A nanobody against a MerR-like DNA binding protein

The surface covered by this nanobody ran from an arginine-rich helix, through a proline-rich loop, to a pair of short strands and a final helix. It belonged to a MerR-like DNA binding protein from Burkholderiales, and the sequence used may be just one domain. All the structures and binding effects described here came from computation, and none was measured.

Target: MTTQHNTVNQDTPDRVLYRNDLSEELRVGSECIRRWMRAGKLPPPDVYVSRKTIGWRLSTLRAAGINLV

Starting nanobody: QVQLVESGGGLVQAGGSLTLSCVASGRTFSIYNMGWFRQAPGKEREFVAAILSRNGRTNYADSVKGRFTISRDDAKNTVYLQMNSLKPEETAVYYCAAYRLDDDDDDGGFEIYWGQGTQVTVSS

Computed backbone of the complex, before any changes:
Amino acid sequence: MTTQHNTVNQDTPDRVLYRNDLSEELRVGSECIRRWMRAGKLPPPDVYVSRKTIGWRLSTLRAAGINLV
Amino acid sequence: QVQLVESGGGLVQAGGSLTLSCVASGRTFSIYNMGWFRQAPGKEREFVAAILSRNGRTNYADSVKGRFTISRDDAKNTVYLQMNSLKPEETAVYYCAAYRLDDDDDDGGFEIYWGQGTQVTVSS
Repeated sequence: MTTQHNTVNQDTPDRVLYRNDLSEELRVGSECIRRWMRAGKLPPPDVYVSRKTIGWRLSTLRAAGINLV
Repeated sequence: QVQLVESGGGLVQAGGSLTLSCVASGRTFSIYNMGWFRQAPGKEREFVAAILSRNGRTNYADSVKGRFTISRDDAKNTVYLQMNSLKPEETAVYYCAAYRLDDDDDDGGFEIYWGQGTQVTVSS
């Protein structure tokens, strides 16, 4: 199990967005995030805290064309 | 539960091509989505490509679209990454990942497994 915690803020785009964070940022419901994961519209969640707590590095989302600030 | 072994890395000149392979050990390869990430020295791990088990849909990092192709062969428990028109900045250790979201029951959840990585060096 790999858990990463990013505390560096400037010139480091790698904050972590968990599923709820992504839902809020994209203004969609959690079921929409789940559907997008199952449909392959999101890159792999590369941050793993537990089976129920997963997320993406911001850089992973940006690499896949999902541009968040 | 799932063991992943990457191979095919090596030294290649800029503009060249290389094919990476990742072989999975396990009886459930066909239910896992597969992906490739890479990590250059001193940098964070970076998404490269993913392919779904269910429908074969692919997702690529913008930086590799049109040059890299991910594919899978379920009969061989293998995922591939064909890399064309390689650039020096693509020098990195490339990692294979197998993942799935199993939320069909109350105890389901997310699984992800990582390989050891294979080194790709692109010389200018």

Residues are numbered sequentially along each chain, without an antibody numbering scheme. In the starting model, the nanobody's framework residues Phe37, Phe47 and Trp114 lay against the target's Pro43, Pro44 and Asp46. Its CDR2 loop sat beside the target's Arg38 to Gly40, while its long, aspartate-rich CDR3 loop reached both the helix arginines and the strands. Each mutant was made from the current lead and compared with it, beginning with this design.

With L52P/D107N, predicted affinity decreased sharply. In CDR2, Leu52 had rested on the target's Ala39 and Gly40, whereas proline only grazed Gly40. CDR3's Asn107 kept the backbone hydrogen bond to the target's Arg51. Lost packing and a constrained CDR2 backbone were plausible causes, though the substitutions were not tested separately.

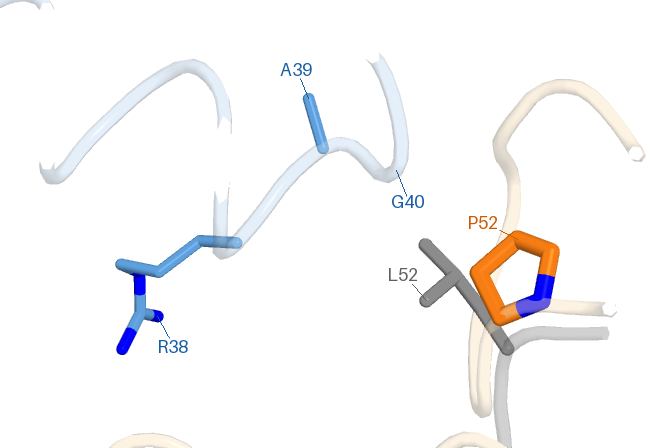
L52P beside target Arg38, Ala39 and Gly40, with the old side chain gray, the new one orange and the target's residues blue. Only one of the repeated predictions is pictured each time, with dashes for its possible hydrogen bonds; a bond that most other predictions lack is treated as absent in the text.

R54M/F110L was a much poorer predicted binder. CDR2's Arg54 had hydrogen-bonded to the backbone of the target's Arg38, which a methionine side chain cannot do. In CDR3, Leu110 preserved phenylalanine's contacts with the target's Pro45, Tyr48, Arg51 and Ile54, although a smaller side chain may have filled that site less well.

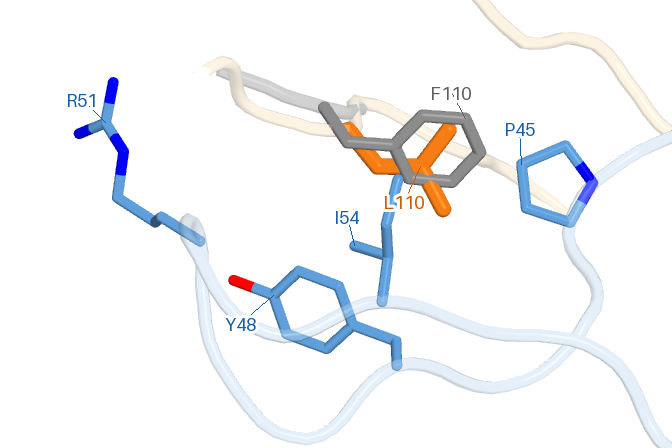
F110L among target Pro45, Tyr48, Arg51 and Ile54.

The mutant R57T/D103E/D104I/I112V underperformed badly in silico and could not be placed reliably on the target. In the lead, Asp103 and Asp104 had formed salt bridges with the target's Arg38, Asp103 also with Arg34. The nanobody's Arg57 and Ile112 had touched the target's Gly40 and Tyr48, respectively. Disturbing the charge pairs may have hurt, but no single substitution could be blamed.

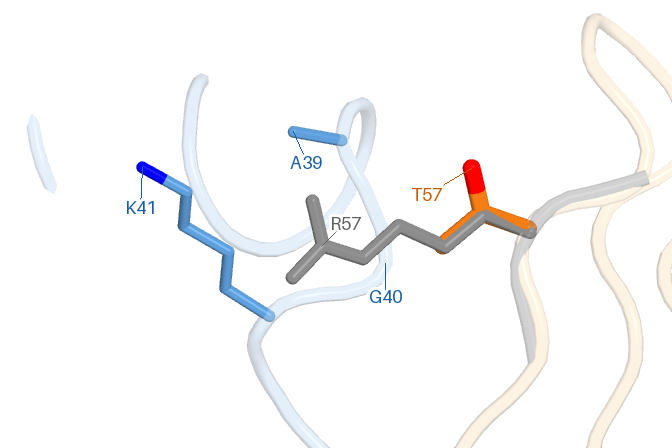
R57T near target Ala39, Gly40 and Lys41, with the mutant laid onto the earlier pose.

L52E/R57S/D106V/F110L was expected to be a far weaker binder, and its position on the target was likewise uncertain. Asp106 had only brushed the target's Lys52, but the other substitutions altered side chains resting on Ala39, Gly40 and the patch around Tyr48. Burying a charge where Leu52 had been could have been costly.

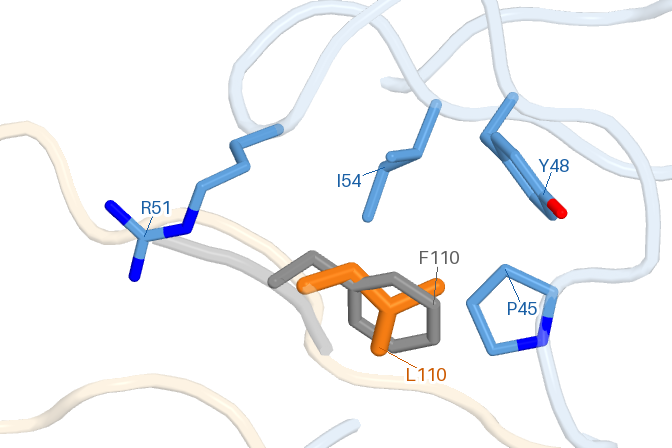
F110L with target Pro45, Tyr48, Arg51 and Ile54.

Y99A/F110G brought a large decrease in predicted affinity. Tyr99, in CDR3, had covered the target's Pro44 and Pro45, while alanine reached only Pro45. Gly110 retained the backbone bond to the target's Arg51 but gave up all side-chain packing, and the nanobody shifted. Aromatic rings stack well against prolines, so removing both probably left this surface poorly covered.

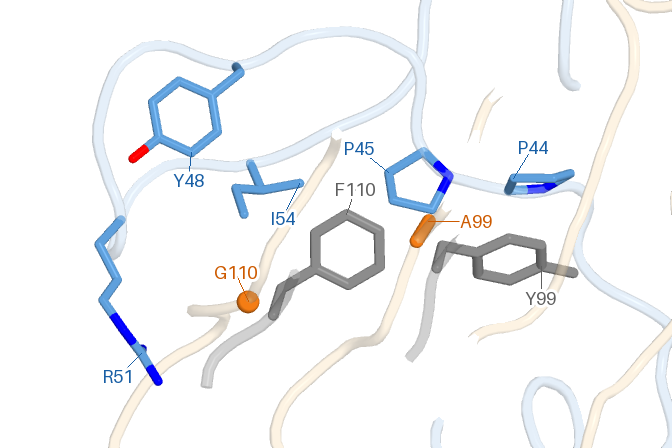
Y99A and F110G near target Pro44, Pro45, Tyr48, Arg51 and Ile54.

R54L/D106T was a poorer predicted binder than the lead. Neither new residue held a lasting contact, so the nanobody lost Arg54's bond to the target's Arg38 backbone and Asp106's faint touch on Lys52. As with methionine, a nonpolar side chain at position 54 seemed to offer this polar spot little.

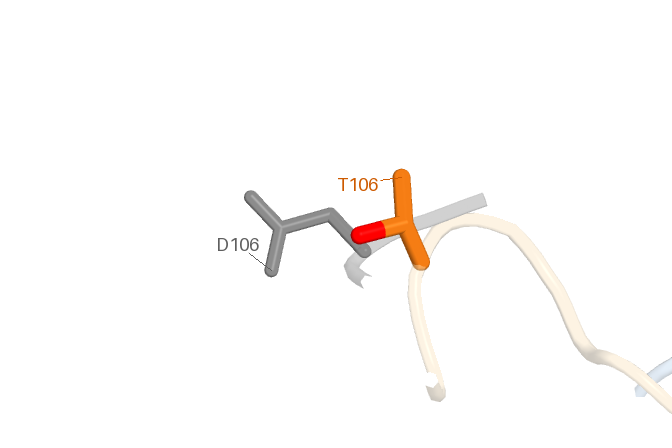
D106T, with no target residue close enough to be drawn.

For Y99R/F110Y, predicted affinity decreased steeply, and no dependable model of the complex emerged. Arginine put a flexible, charged side chain where a ring had covered the target's Pro44 and Pro45, while tyrosine added a hydroxyl to the ring beside Tyr48 and Ile54. The former was the bigger chemical change, but their effects could not be separated.

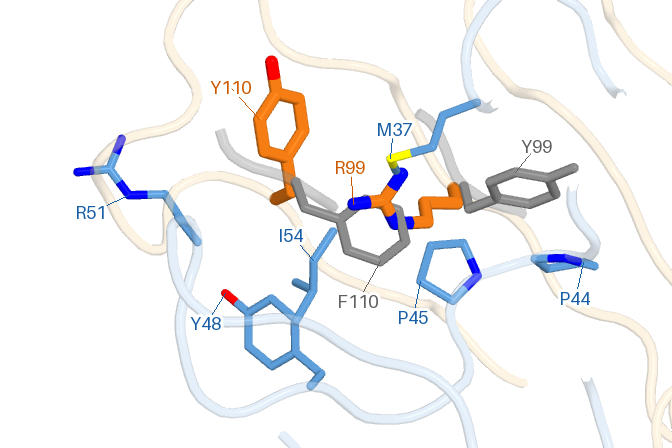
Y99R and F110Y near target Met37, Pro44, Pro45, Tyr48, Arg51 and Ile54, with the mutant laid onto the earlier pose.

Y99F/L101V also underperformed by a wide margin in silico, without a trustworthy binding position. It removed the hydroxyl from Tyr99 and shortened Leu101, which had touched the target's Met37. The earlier contacts did not explain so large a response to such mild changes.

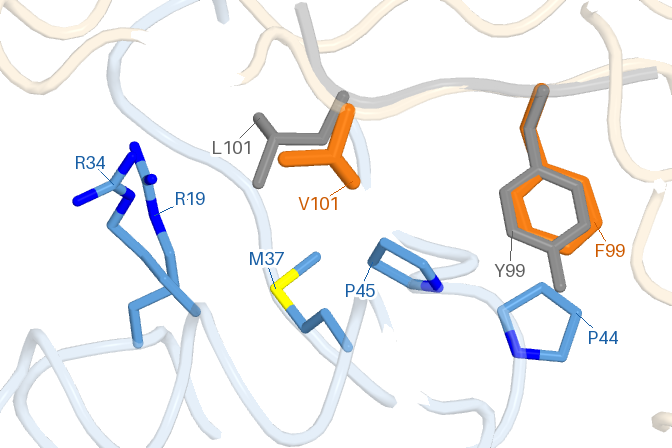
Y99F and L101V near target Arg19, Arg34, Met37, Pro44 and Pro45.

L52Q/Y99H was expected to be a weaker binder. Gln52 kept leucine's packing and added hydrogen bonds to the backbone of the target's Met37 and Arg38, and Asp103 gained a salt bridge to the target's Arg19. The smaller His99, however, reached Pro44 but no longer Pro45. The new polar contacts may not have repaid the cost of shedding water and uncovering a proline.

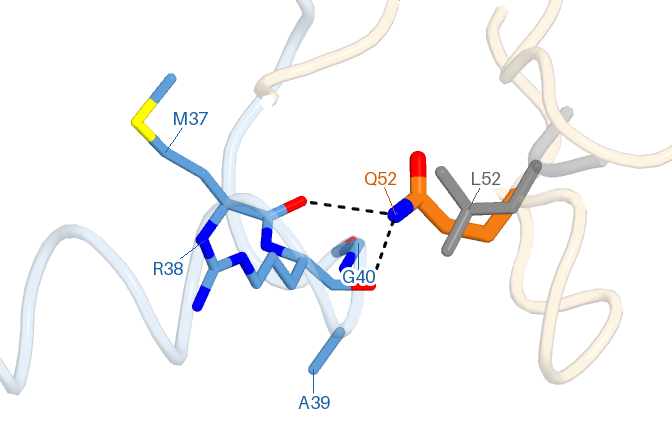
L52Q beside target Met37, Arg38, Ala39 and Gly40.

Predicted affinity decreased with L52G/D106N. Glycine abandoned the packing against the target's Ala39 and Gly40, and Asn106 made no persistent contact. The nanobody's Asn59 also moved its hydrogen bond from the target's Gly40 backbone to that of Lys41. This suggested that CDR2 benefited from a side chain filling position 52.

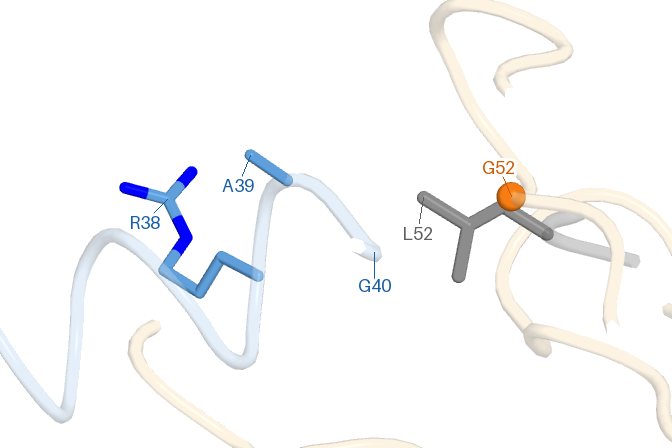
L52G beside target Arg38, Ala39 and Gly40.

L101W/D106M underperformed the lead in silico. Tryptophan extended leucine's contact with the target's Met37 to Pro45 and Ile54, while Met106 found no partner. Elsewhere, Asp102 gained a salt bridge to the target's Arg51, but framework Arg45 lost its bond to the target's Asp46 backbone. A broader footprint did not guarantee a better prediction.

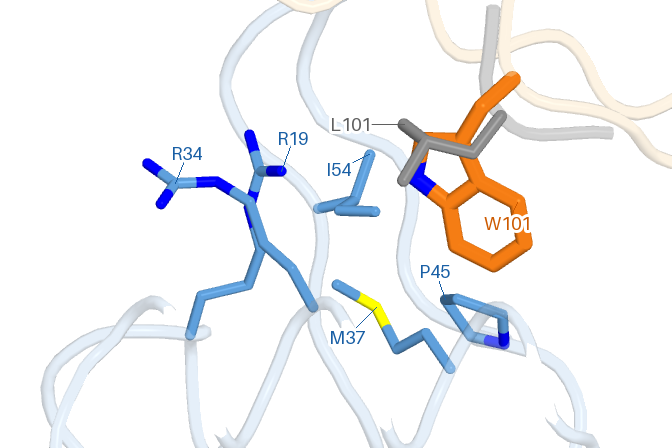
L101W among target Arg19, Arg34, Met37, Pro45 and Ile54.

L52R/G108K was a far poorer predicted binder, with no reliable placement. It replaced the leucine over the target's Ala39 and Gly40, and the CDR3 glycine whose backbone had bonded to the target's Lys52. Both new side chains brought bulk and positive charge toward an already basic surface, which may have been unfavorable.

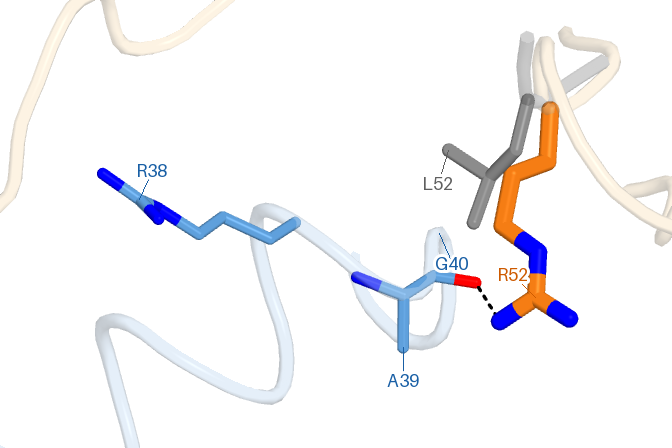
L52R beside target Arg38, Ala39 and Gly40.

With L101D/G109P/F110Y/I112M, predicted affinity increased, and this mutant became the current lead. Asp101 gave up leucine's contact with the target's Met37, and Pro109, like the glycine before it, only skimmed the target. Tyr110 stayed against the target's Tyr48 and Ile54 and hydrogen-bonded to Tyr48, but lost Pro45 and the Arg51 backbone bond. Met112 lay against the target's Asp46, whereas isoleucine had met Tyr48. Proline may have stiffened CDR3, and the added acid may have suited the basic surface, but the credit belonged to the set.

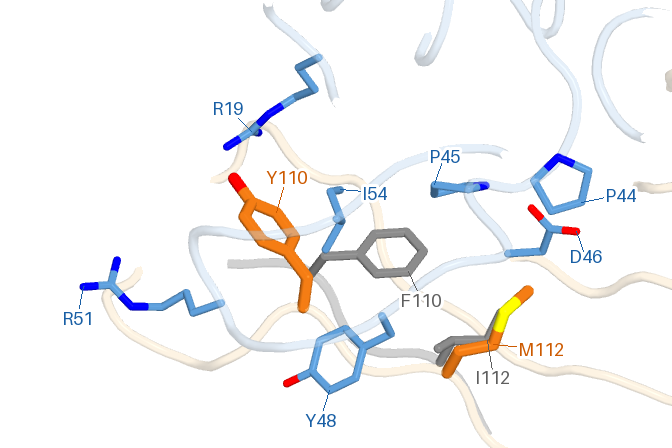
F110Y and I112M near target Arg19, Pro44, Pro45, Asp46, Tyr48, Arg51 and Ile54.

Against that lead, D103H/Y110F was expected to be a much weaker binder. His103 made a backbone hydrogen bond to the target's Arg34 but lacked aspartate's salt bridge to Arg38. Phe110 regained the target's Pro45 while losing the bond to Tyr48. Either polar loss could have contributed.

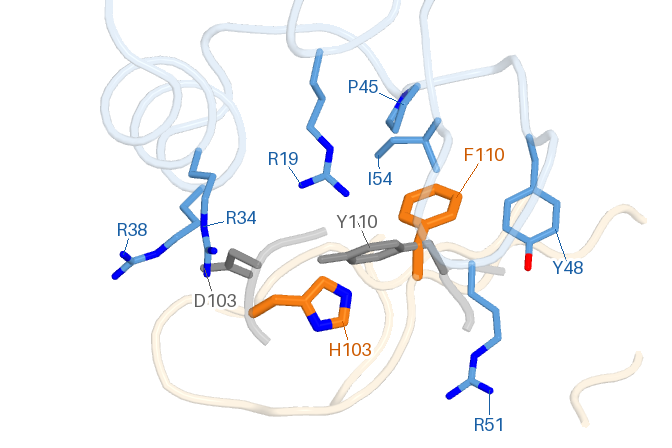
D103H and Y110F near target Arg19, Arg34, Arg38, Pro45, Tyr48, Arg51 and Ile54.

L52V/D102I outperformed the lead in silico and took its place. Val52 sat against the target's Ala39 and Gly40, where leucine had by then been touching Arg38 and Gly40. Ile102 merely grazed the target's Arg51, surrendering aspartate's salt bridge to Arg19 and its packing against Met37 and Ile54. CDR3 appeared to rearrange: Asp101 now paired with the target's Arg38, and Asp106 with Arg34. That new arrangement, or valine's compact fit, may have outweighed the losses.

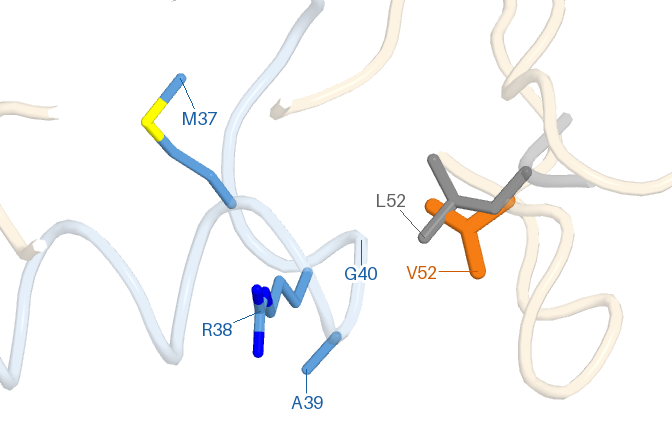
L52V beside target Met37, Arg38, Ala39 and Gly40.

D101N/I102F/D104N/D106E produced a large decrease in predicted affinity. Both asparagines lost the salt bridges their aspartates had made with the target's Arg38, and Phe102 found no stable contact. Glu106 left the target's Ser30 and Glu31 and paired with Arg38 instead of Arg34. Since asparagine is close to aspartate in size, lost charge was a likely contributor.

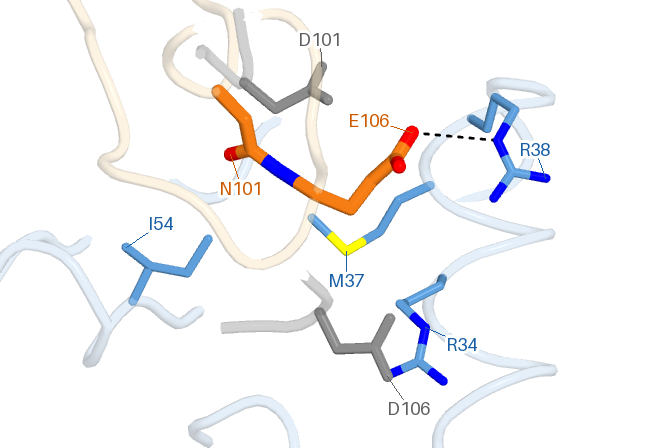
D101N and D106E near target Arg34, Met37, Arg38 and Ile54, with the old binder laid onto the new pose.

D107Y/G108Q was a much poorer predicted binder. The backbones of Asp107 and Gly108 had both hydrogen-bonded to the target's Arg19, and neither replacement stayed in contact. Ile102 moved against Arg19 instead. The larger side chains may have disfavored the loop shape that allowed those bonds.

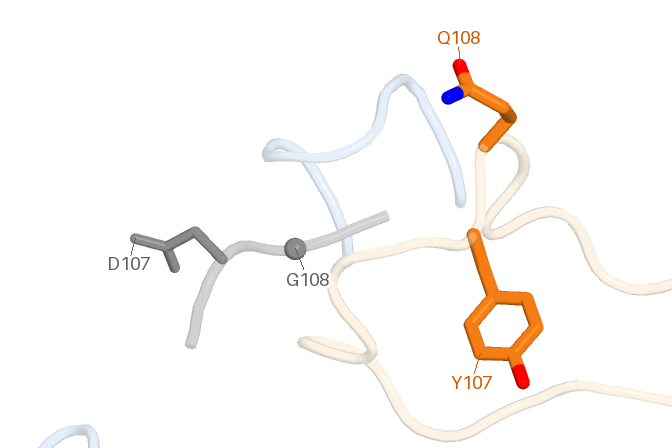
D107Y and G108Q, with the old binder laid onto the new pose and no target residue close enough to be drawn.

The mutant D103N/D104T/D106T/D107S underperformed heavily in silico. Asn103 hydrogen-bonded to the target's Arg34, but Thr104 and Thr106 lost the salt bridges to Arg38 and Arg34, and Ser107 lost the backbone bond to Arg19. Neutral polar residues apparently could not stand in for this cluster of acids.

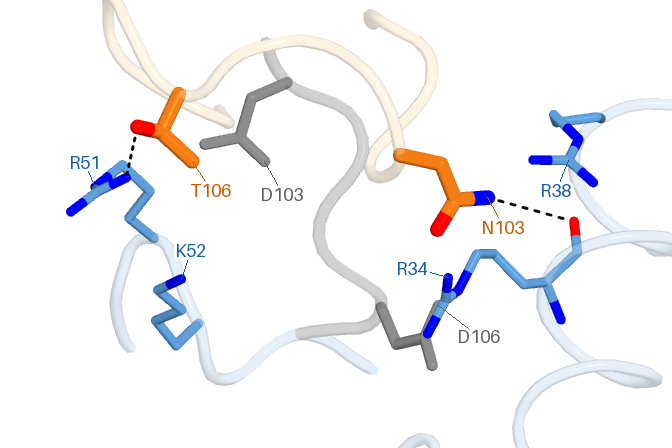
D103N and D106T near target Arg34, Arg38, Arg51 and Lys52, with the old binder laid onto the new pose.

R54E/R57S was expected to be a stronger binder and became the current lead. In the preceding lead, the nanobody's Arg54 and Arg57 had sat close to like charges, the target's Arg38 and Lys41. Glu54 formed a salt bridge with Arg38, which Asp104 relinquished, and Ser57 only brushed the target's Ala39. Exchanging repulsion for attraction was a plausible explanation, though neither substitution was isolated.

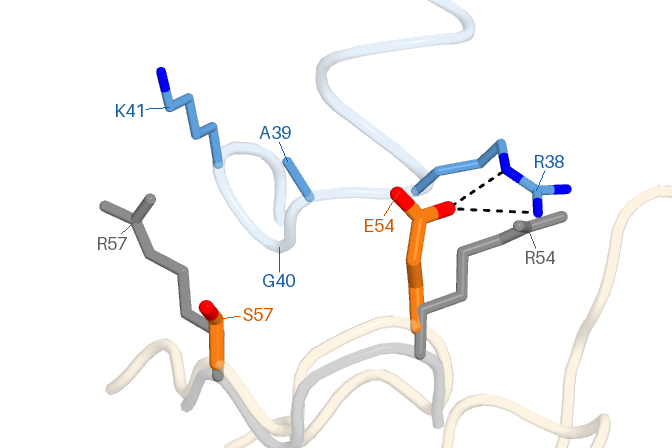
R54E and R57S near target Arg38, Ala39, Gly40 and Lys41.

That last mutant was the best design overall, carrying L52V/R54E/R57S/L101D/D102I/G109P/F110Y/I112M. It was a far better predicted binder than the starting nanobody, and its interface was modelled with confidence.

Final nanobody: QVQLVESGGGLVQAGGSLTLSCVASGRTFSIYNMGWFRQAPGKEREFVAAIVSENGSTNYADSVKGRFTISRDDAKNTVYLQMNSLKPEETAVYYCAAYRDIDDDDDGPYEMYWGQGTQVTVSS

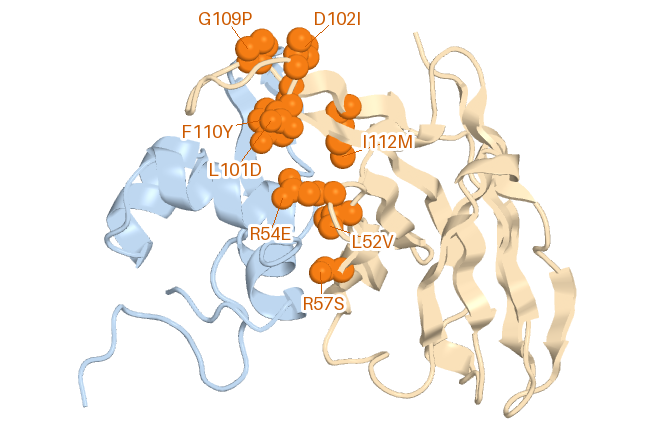
The final complex, with the target pale blue, the nanobody pale orange and side chains that differ from the start as orange spheres.

Taken together, the predictions favored a nanobody that met the target's Arg34 and Arg38 with acids, finally supplied by Glu54, Asp101 and Asp104, and offered Arg19 the backbone of Asp107 and Gly108. They also favored aromatic cover for the target's prolines, from Phe37, Phe47 and Tyr99. Tyr110 lay against the target's Met37 and Ile54 and bonded to Tyr48, with Pro109 and Met112 alongside. A compact nonpolar residue such as valine suited position 52, over the target's Ala39 and Gly40.

The changes to avoid were replacing Tyr99, shrinking position 110, neutralizing the aspartates facing the helix, enlarging positions 107 and 108, and putting positive charge near the target's basic residues. Not every acid was needed, as the loss of Asp102 showed. Because every mutant combined substitutions, these preferences remained inferences about groups of changes.